# Designing a nanobody against a ParA family protein

The target is a ParA family protein from Betaproteobacteria: MFTITVVSTKGGVGKTTLAANLGGLLRDIGLRVLLIDADVQPSLTRYYALEHEAPHGLTQLIRSGVLSPDCISHCQLPPASYDGKLDKMPQSLGGVLHLVRSDTRDGKLQDWMSSRMALDMLMRLNMPLKHPSVTSAYDVVLIDTQGAIGHLQDAAVNAADQLLVPVSPDIVSAREFLDGLCCTKPVR

The starting nanobody, numbered sequentially along the chain: QVQLQESGGGLVQPGGSLRLSCSASGSISSLLAVGWYRQALGKQRELVANIVFGRIINYIDSVKGRFTISRDNAKNMVYLQMNSLKPEDTAVYFCNAKKLVPGSSLSYRDYWGQGTQVTVSS

Backbone model:
Amino acid sequence: MFTITVVSTKGGVGKTTLAANLGGLLRDIGLRVLLIDADVQPSLTRYYALEHEAPHGLTQLIRSGVLSPDCISHCQLPPASYDGKLDKMPQSLGGVLHLVRSDTRDGKLQDWMSSRMALDMLMRLNMPLKHPSVTSAYDVVLIDTQGAIGHLQDAAVNAADQLLVPVSPDIVSAREFLDGLCCTKPVR
Amino acid sequence: QVQLQESGGGLVQPGGSLRLSCSASGSISSLLAVGWYRQALGKQRELVANIVFGRIINYIDSVKGRFTISRDNAKNMVYLQMNSLKPEDTAVYFCNAKKLVPGSSLSYRDYWGQGTQVTVSS
């Protein structure tokens, strides 16, 4: 399983659109993809329609330290985008797009995290994602982060095998990521 | 433009082994994904194994522990080592490459070989 965190130093650079489109792309090539919307603004959560909406999301995952099925929603793929090519991909081959929804807009999760030890909060995504029940179910995890410095962003960065920092919508940024030129976990 | 040519298919008995090779006409190190698909008679083409971002190796459950995908970037070769072959593995095997295209949204172009027949007789 490979975990990618999409990080932006400035808002409005297409971070959520890149995360959603990359998730869709990886699913289309047959991968089992988990999206985690770790942003206060639930833009990734609203990007895809859901065929199954779990009763919980990001808050339960962070507070419990367990990624249970009750935190995992299932994305619905748009029918019009499948009018020939995606309808030919067998659903039994494990190609999925799942989502941990953002539910942090009220600030209660951030307040809860700020009252706790930073070292423990740093592990609140990394540890549950390394559990065998998760690593056996997914090929890629994509984490969309909030734009603000804090424990939630730090946890998302610490969980990543690689960071994706969108500086341009062009192929140069995507190619540099693919070539592994940004193999470090820079905090900007 | 990426041209792909498969080799190494053939007839084998159950429990036997084959190694498929795919030659690419261009650099494979910058590709989004390289992989193997198969199509049994009367069935849809299915993913068998791929290497994504040059790092993420994936297999369908039915071939895990029996098949190994690899690549040689210097030779622009992709390999599929198939061990413990079963009659259910009988199919035409296709090499695939996905190349990321420039743009404001992520998109890719597929390149396919002509396929190589693998037949596992019982």

All structures here are computed, and each effect on binding is a model's judgement of the interface rather than a measurement.

## Trial 1: Gly103Glu and Tyr108His

In the binder's CDR3, Gly103 has no lasting contact, while Tyr108 rests on target Leu25 and Ile29. What do two more polar side chains do?

Prediction: Binding is weaker, so the starting design remains the baseline. The binder shifts, His108 keeps only Leu25, and Glu103 finds no partner. Histidine may suit this hydrophobic patch less well.

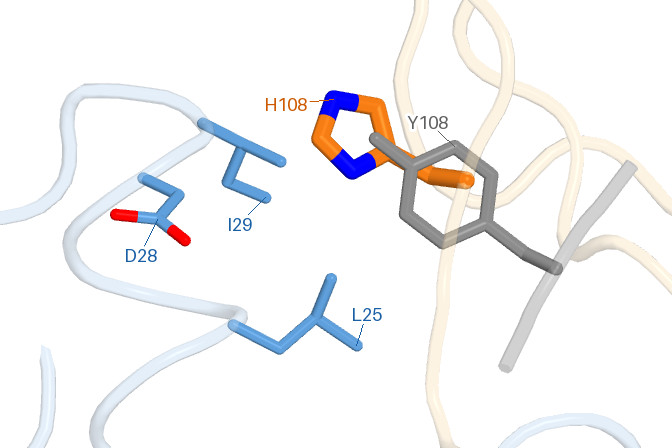
Tyr108His by target Leu25, Asp28 and Ile29, with the old side chain gray, the new one orange and target residues blue. The close-ups each come from a single predicted structure, whose polar contacts are dashed; the text counts only contacts that most of the models share.

## Trial 2: Lys98Ala and Gly103Arg

Binder Lys98, in CDR3, lies against target Ile29, and Gly103 is free. What follows from moving the positive charge?

Prediction: Computed binding goes down, and both replacements are dropped. Ala98 loses Ile29, and Arg103 only grazes target Arg175. Losing the lysine's long carbon chain may contribute.

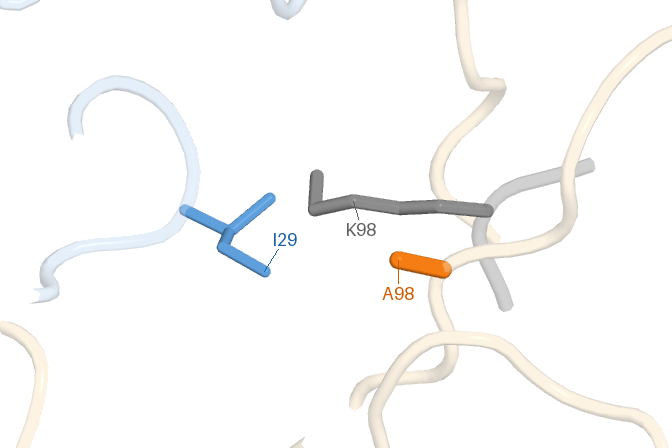
Lys98Ala beside target Ile29.

## Trial 3: Phe53Tyr and Gly103Lys

Binder Phe53, in CDR2, sits among target Leu22, Leu26, Phe177 and Leu178. How does a hydroxyl there fare, with lysine at the unengaged Gly103?

Prediction: A large loss leaves the baseline unchanged. No reliable binding arrangement emerges. Burying a hydroxyl among hydrophobic residues could be costly, though the lysine may also matter.

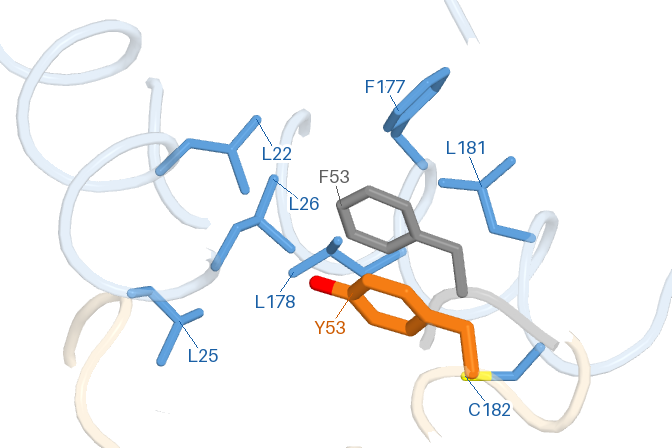
Phe53Tyr among target Leu22, Leu26, Phe177 and Leu178.

## Trial 4: Phe53Tyr and Lys98Ala

Binder Phe53 occupies that same pocket, and Lys98 meets target Ile29. Does the tyrosine behave differently with this partner?

Prediction: Binding is again far weaker, with no dependable placement, and the pair is discarded. Tyrosine is common to both large losses, making it the likelier cause.

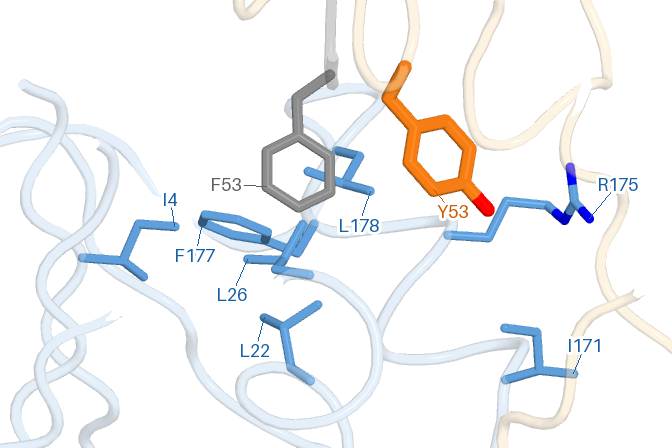
Phe53Tyr near target Leu22, Leu26, Phe177 and Leu178.

## Trial 5: Ser30Asn and Asn58Lys

Binder Ser30, in CDR1, has no steady partner. Asn58, in CDR2, touches target Leu31 and Asp139. What does a positive charge there bring?

Prediction: The modelled interaction gets stronger, and this becomes the baseline. Lys58 keeps Leu31, forms a salt bridge with Asp139 and hydrogen bonds to the backbone of target Gly30. These bonds plausibly outweigh repulsion from target Arg32, although Asn30, itself without contacts, arrives at the same time.

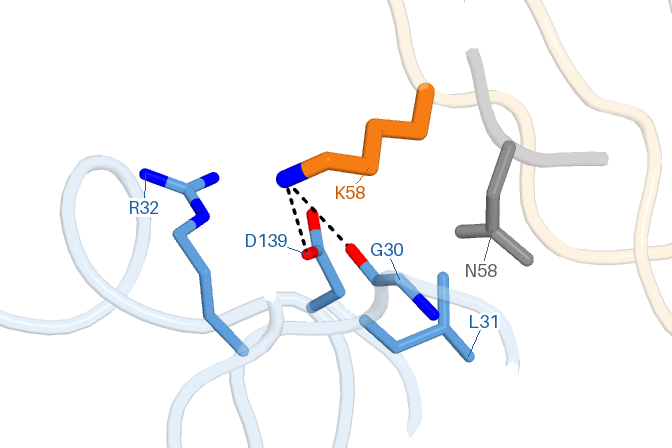
Asn58Lys with target Gly30, Leu31, Arg32 and Asp139.

## Trial 6: Ser29Arg and Ser104Gly

Binder Ser29 (CDR1) brushes target Cys182 and Cys183, and Ser104 (CDR3) brushes target Ile171. Do these light contacts matter?

Prediction: Binding is about the same, and the baseline stays. Neither new residue holds a contact, suggesting the serines contribute little.

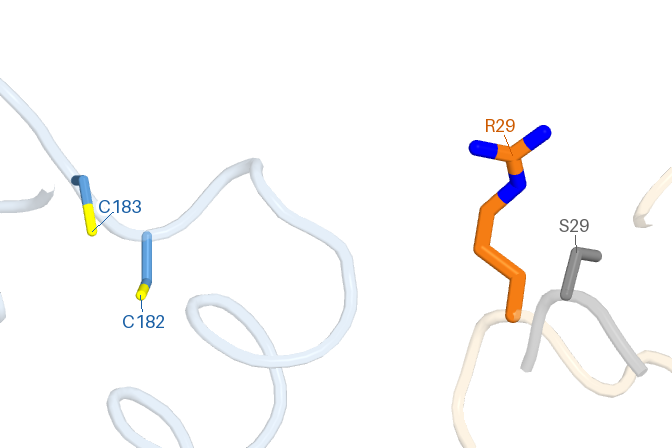
Ser29Arg near target Cys182 and Cys183.

## Trial 7: Gly54Gln and Ser105Pro

Binder Gly54 (CDR2) has no stable contact, while the backbone of Ser105 (CDR3) hydrogen bonds to target Arg175. What do glutamine and proline change?

Prediction: Computed binding holds level, so neither is kept. Gln54 just reaches target Leu178, and Pro105 skims target Asn21. New packing elsewhere, including against target Ile171, may offset the lost bond.

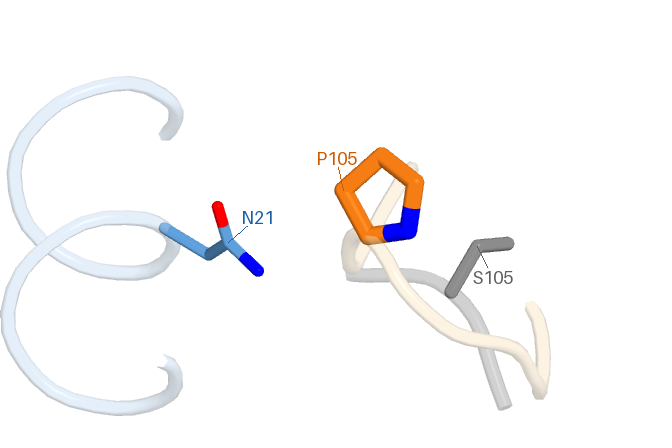
Ser105Pro near target Asn21, with the old binder overlaid on the new pose.

## Trial 8: Ser29Gly and Leu31Val

Binder Ser29 and Leu31, both in CDR1, lightly touch target Cys182. What happens when both shrink?

Prediction: There is no clear change, and the baseline stands. Both light contacts vanish, so this edge of the interface seems to carry little weight.

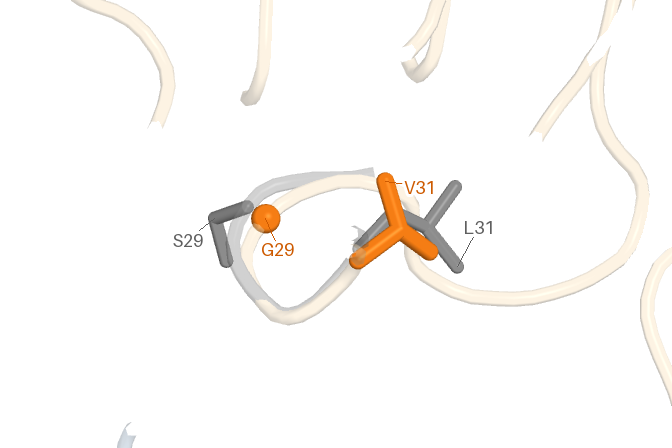
Ser29Gly and Leu31Val, with the old binder overlaid on the new pose and no target residue close enough to draw.

## Trial 9: Leu106Lys and Asp110Tyr

In CDR3, binder Leu106 nestles against target Asn21, Leu22, Leu25, Ile171 and Ala174, while Asp110 has no regular partner. How does this exchange of charged and hydrophobic groups fare?

Prediction: Binding is much weaker, and the pair is set aside. Lys106 leaves the patch, making only a backbone hydrogen bond to target Ser81. Tyr110 gains target Tyr82 and Pro90, apparently too little to replace the leucine's packing.

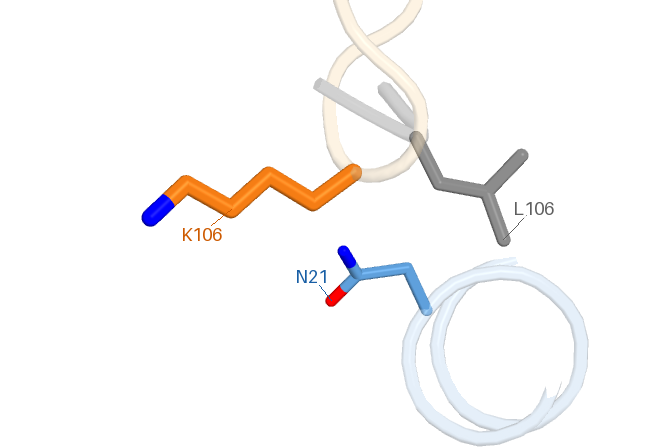
Leu106Lys near target Asn21, with the old binder overlaid on the new pose.

## Trial 10: Phe53Tyr and Lys58Tyr

Binder Phe53 now touches target Leu26, Leu178 and Leu181, and Lys58 pairs with target Asp139. Can tyrosines serve at both sites?

Prediction: The loss is large, so the baseline holds. The binder cannot be placed with confidence, as in the earlier Tyr53 trials, which leaves the effect of Tyr58 unknown.

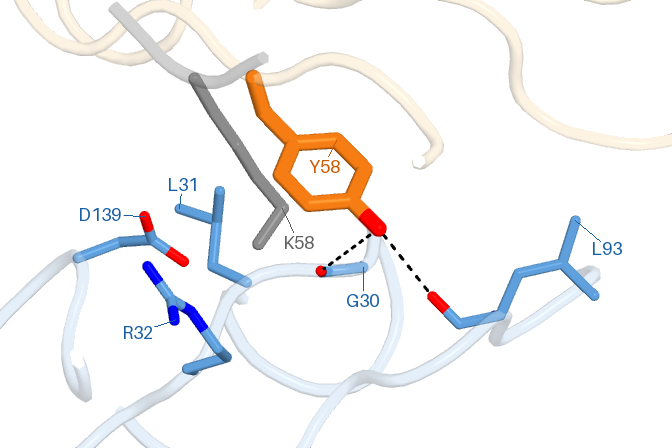
Lys58Tyr by target Gly30, Leu31, Arg32 and Asp139.

## Trial 11: Arg55Gln and Lys58Asp

In CDR2, binder Arg55 leans on target Phe2, and Lys58 lies between target Arg32 and Asp139. How does the target respond to a more negative loop?

Prediction: Computed binding falls, and both are rejected. Gln55 keeps Phe2, but Asp58 trades the salt bridge and hydrogen bond for a like charge beside Asp139, the probable cause.

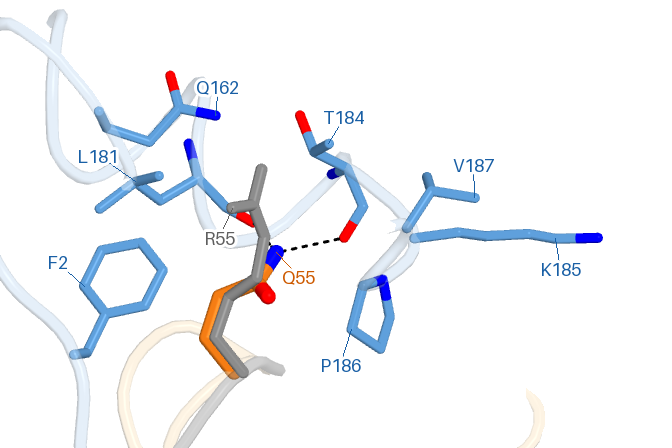
Arg55Gln near target Phe2, Gln162 and Leu181.

## Trial 12: Ser105Arg and Tyr108Phe

Binder Ser105 bonds through its backbone to target Arg175, and Tyr108 covers target Leu25 and Ile29. Are that bond and the tyrosine's hydroxyl needed?

Prediction: The modelled interaction is essentially unchanged, as is the baseline. Phe108 keeps both contacts and adds target Asp28, while Arg105 merely grazes target Ser81. Both features look dispensable.

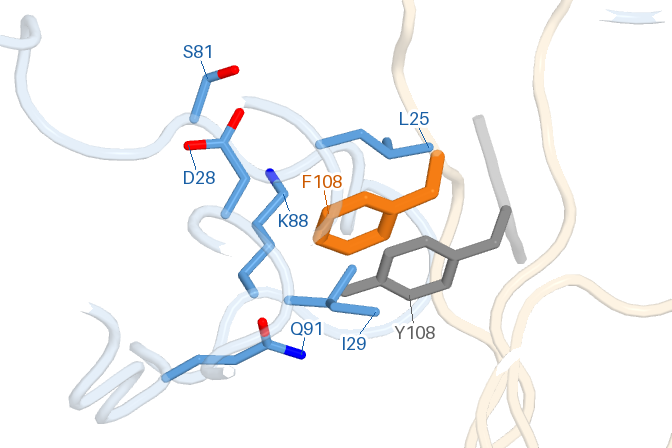
Tyr108Phe by target Leu25, Asp28 and Ile29.

## Trial 13: Leu32Tyr and Ser105Gly

Binder Leu32, in CDR1, contacts target Leu25 and Ile29, and Ser105 has its bond to target Arg175. What do a bulkier residue and a more flexible one do?

Prediction: Binding weakens, and neither carries forward. Tyr32 keeps both contacts and adds a hydrogen bond to the Leu25 backbone, while Gly105 brushes target Ile171. The binder moves and its Leu106 loses Leu25, but the contacts offer no clear explanation.

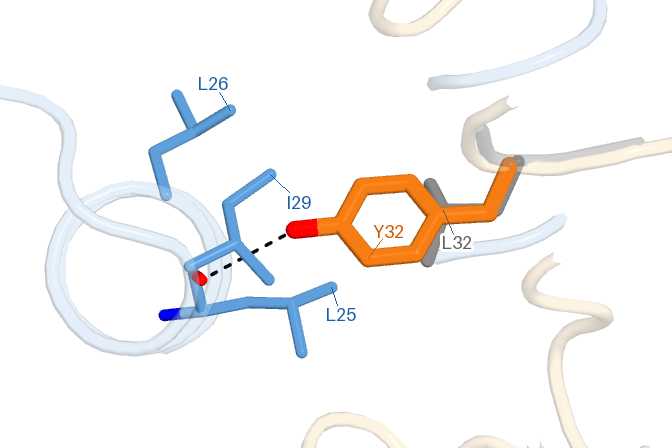
Leu32Tyr by target Leu25, Leu26 and Ile29, with the old binder overlaid on the new pose.

## Trial 14: Phe53Leu and Lys58Asn

Binder Phe53 meets target Leu26, Leu178 and Leu181, and Lys58 bridges to target Asp139. What comes of leucine in the pocket with the original asparagine restored?

Prediction: Binding stays roughly even, and the baseline remains. Leu53 keeps Leu26 and Leu181, while Asn58 only skims Asp139 and target Leu31. Either leucine compensates for the lost salt bridge or neither change matters much.

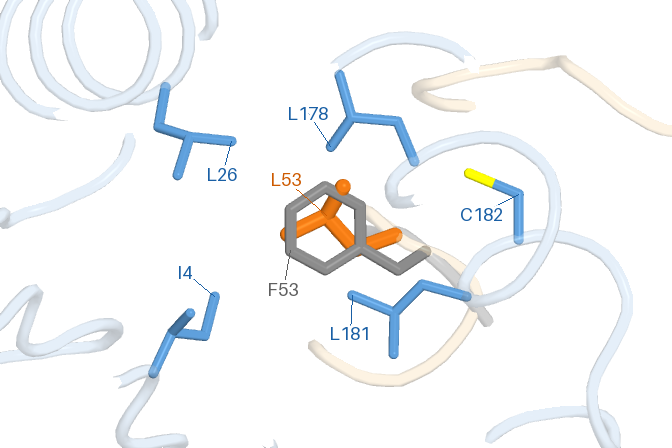
Phe53Leu among target Leu26, Leu178 and Leu181.

## Trial 15: Pro102Ala and Tyr108Ile

In CDR3, binder Pro102 grazes target Arg175, and Tyr108 lies on target Leu25 and Ile29. How do two smaller, nonpolar residues fare?

Prediction: Computed binding goes up, giving a new baseline. The binder resettles with Ala102 against target Ile171 and Ile108 against target Leu25 and Tyr82. The loop may fit these hydrophobic surfaces better, though the credit cannot be divided.

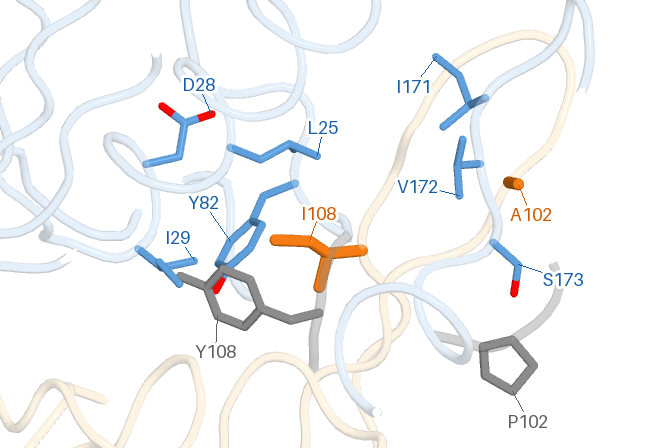
Tyr108Ile and Pro102Ala with target Leu25, Ile29, Tyr82 and Ile171.

## Trial 16: Leu31Pro and Lys98Arg

Binder Leu31 has no steady contact, while Lys98 touches target Ile29 and now hydrogen bonds to target Tyr82. What follows from proline and arginine here?

Prediction: Binding is far weaker, and both are dropped. Arg98 keeps Ile29 but loses the hydrogen bond, and Pro31 stays unengaged. That seems too little to explain the loss, so proline may also distort CDR1.

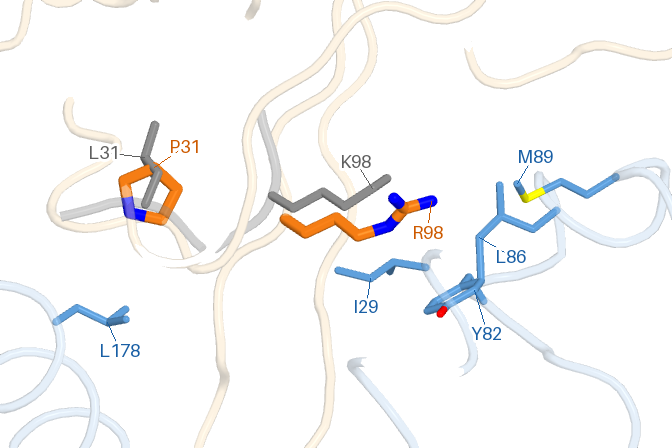
Lys98Arg and Leu31Pro with target Ile29, Tyr82 and Leu178.

## Trial 17: Phe53Leu and Gly54Gln

Binder Phe53 now contacts target Ile4, Leu26 and Phe177, and Gly54 has no partner. Each replacement has appeared in a neutral pair, so what do they do together?

Prediction: The modelled interaction strengthens, and the pair joins the baseline. Leu53 sits against target Leu26 and Leu181. Gln54 hydrogen bonds to the backbone of target Leu178 and lies along Leu181 and Cys182. The smaller leucine may let glutamine settle against this helix, though the baseline has also changed since those trials.

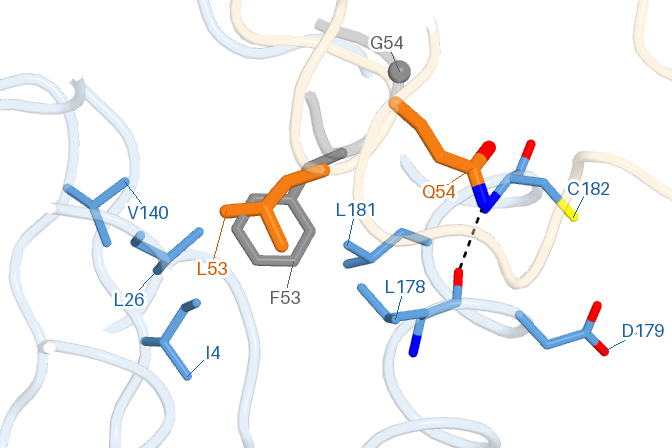
Phe53Leu and Gly54Gln with target Leu26, Leu178, Leu181 and Cys182.

## Trial 18: Asn50Gln and Ser107Gly

Binder Asn50 (CDR2) lightly touches target Ile29, and Ser107 (CDR3) does the same with target Leu25. What does lengthening one and trimming the other do?

Prediction: There is little net change, so the baseline is retained. Gln50 hydrogen bonds to the Ile29 backbone, and Gly107 still brushes Leu25. Binder Ser29 and Asn30 lose target Asp179, perhaps cancelling the new contacts.

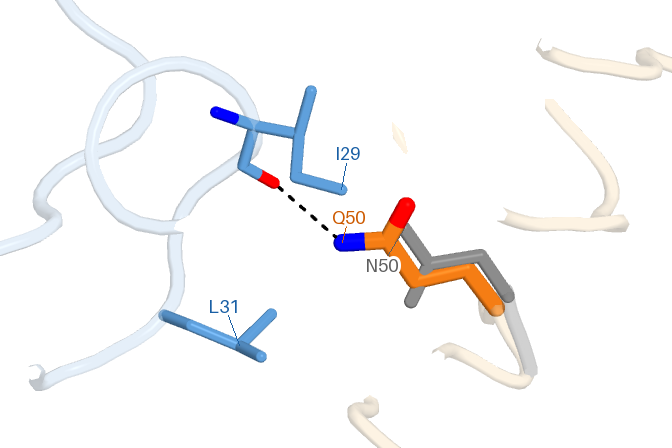
Asn50Gln near target Ile29 and Leu31.

## The best design

The design from trial 17 is the best overall, with a confidently modelled interface and far stronger predicted binding than the start. It carries Ser30Asn, Phe53Leu, Gly54Gln, Asn58Lys, Pro102Ala and Tyr108Ile.

Its sequence: QVQLQESGGGLVQPGGSLRLSCSASGSISNLLAVGWYRQALGKQRELVANIVLQRIIKYIDSVKGRFTISRDNAKNMVYLQMNSLKPEDTAVYFCNAKKLVAGSSLSIRDYWGQGTQVTVSS

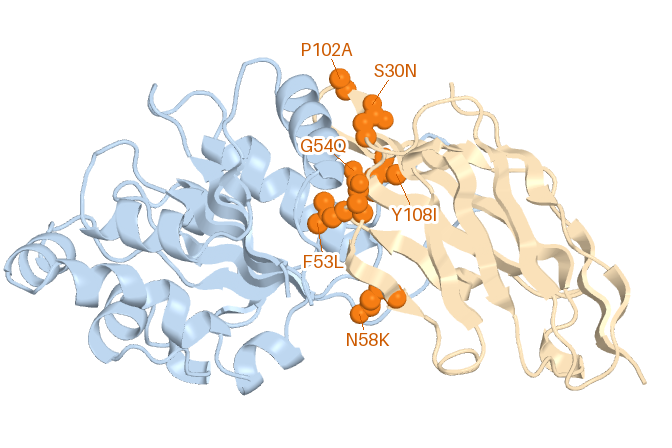
The final complex, with the target pale blue, the binder pale orange and side chains that differ from the start as orange spheres.

## What this target wants from a binder

The predictions favor nonpolar side chains over the target's hydrophobic helices. That means leucine or phenylalanine at binder position 53 against target Leu26 and Leu181, Leu32 on target Ile29, Ala102 and Leu106 on target Ile171, and isoleucine at 108 on target Leu25.

Around this core, they favor binder Gln54 bonding to the backbone of target Leu178, Lys58 pairing with target Asp139, and Lys98 lying along target Ile29. Binder positions 29 and 104 appear tolerant.

They argue most consistently against tyrosine at binder position 53. Lysine at 106, aspartate at 58, histidine at 108, tyrosine at 32, proline at 31, charge at 103 and replacements of Lys98 also accompany predicted losses. Every trial changes two residues, so these preferences remain inferences.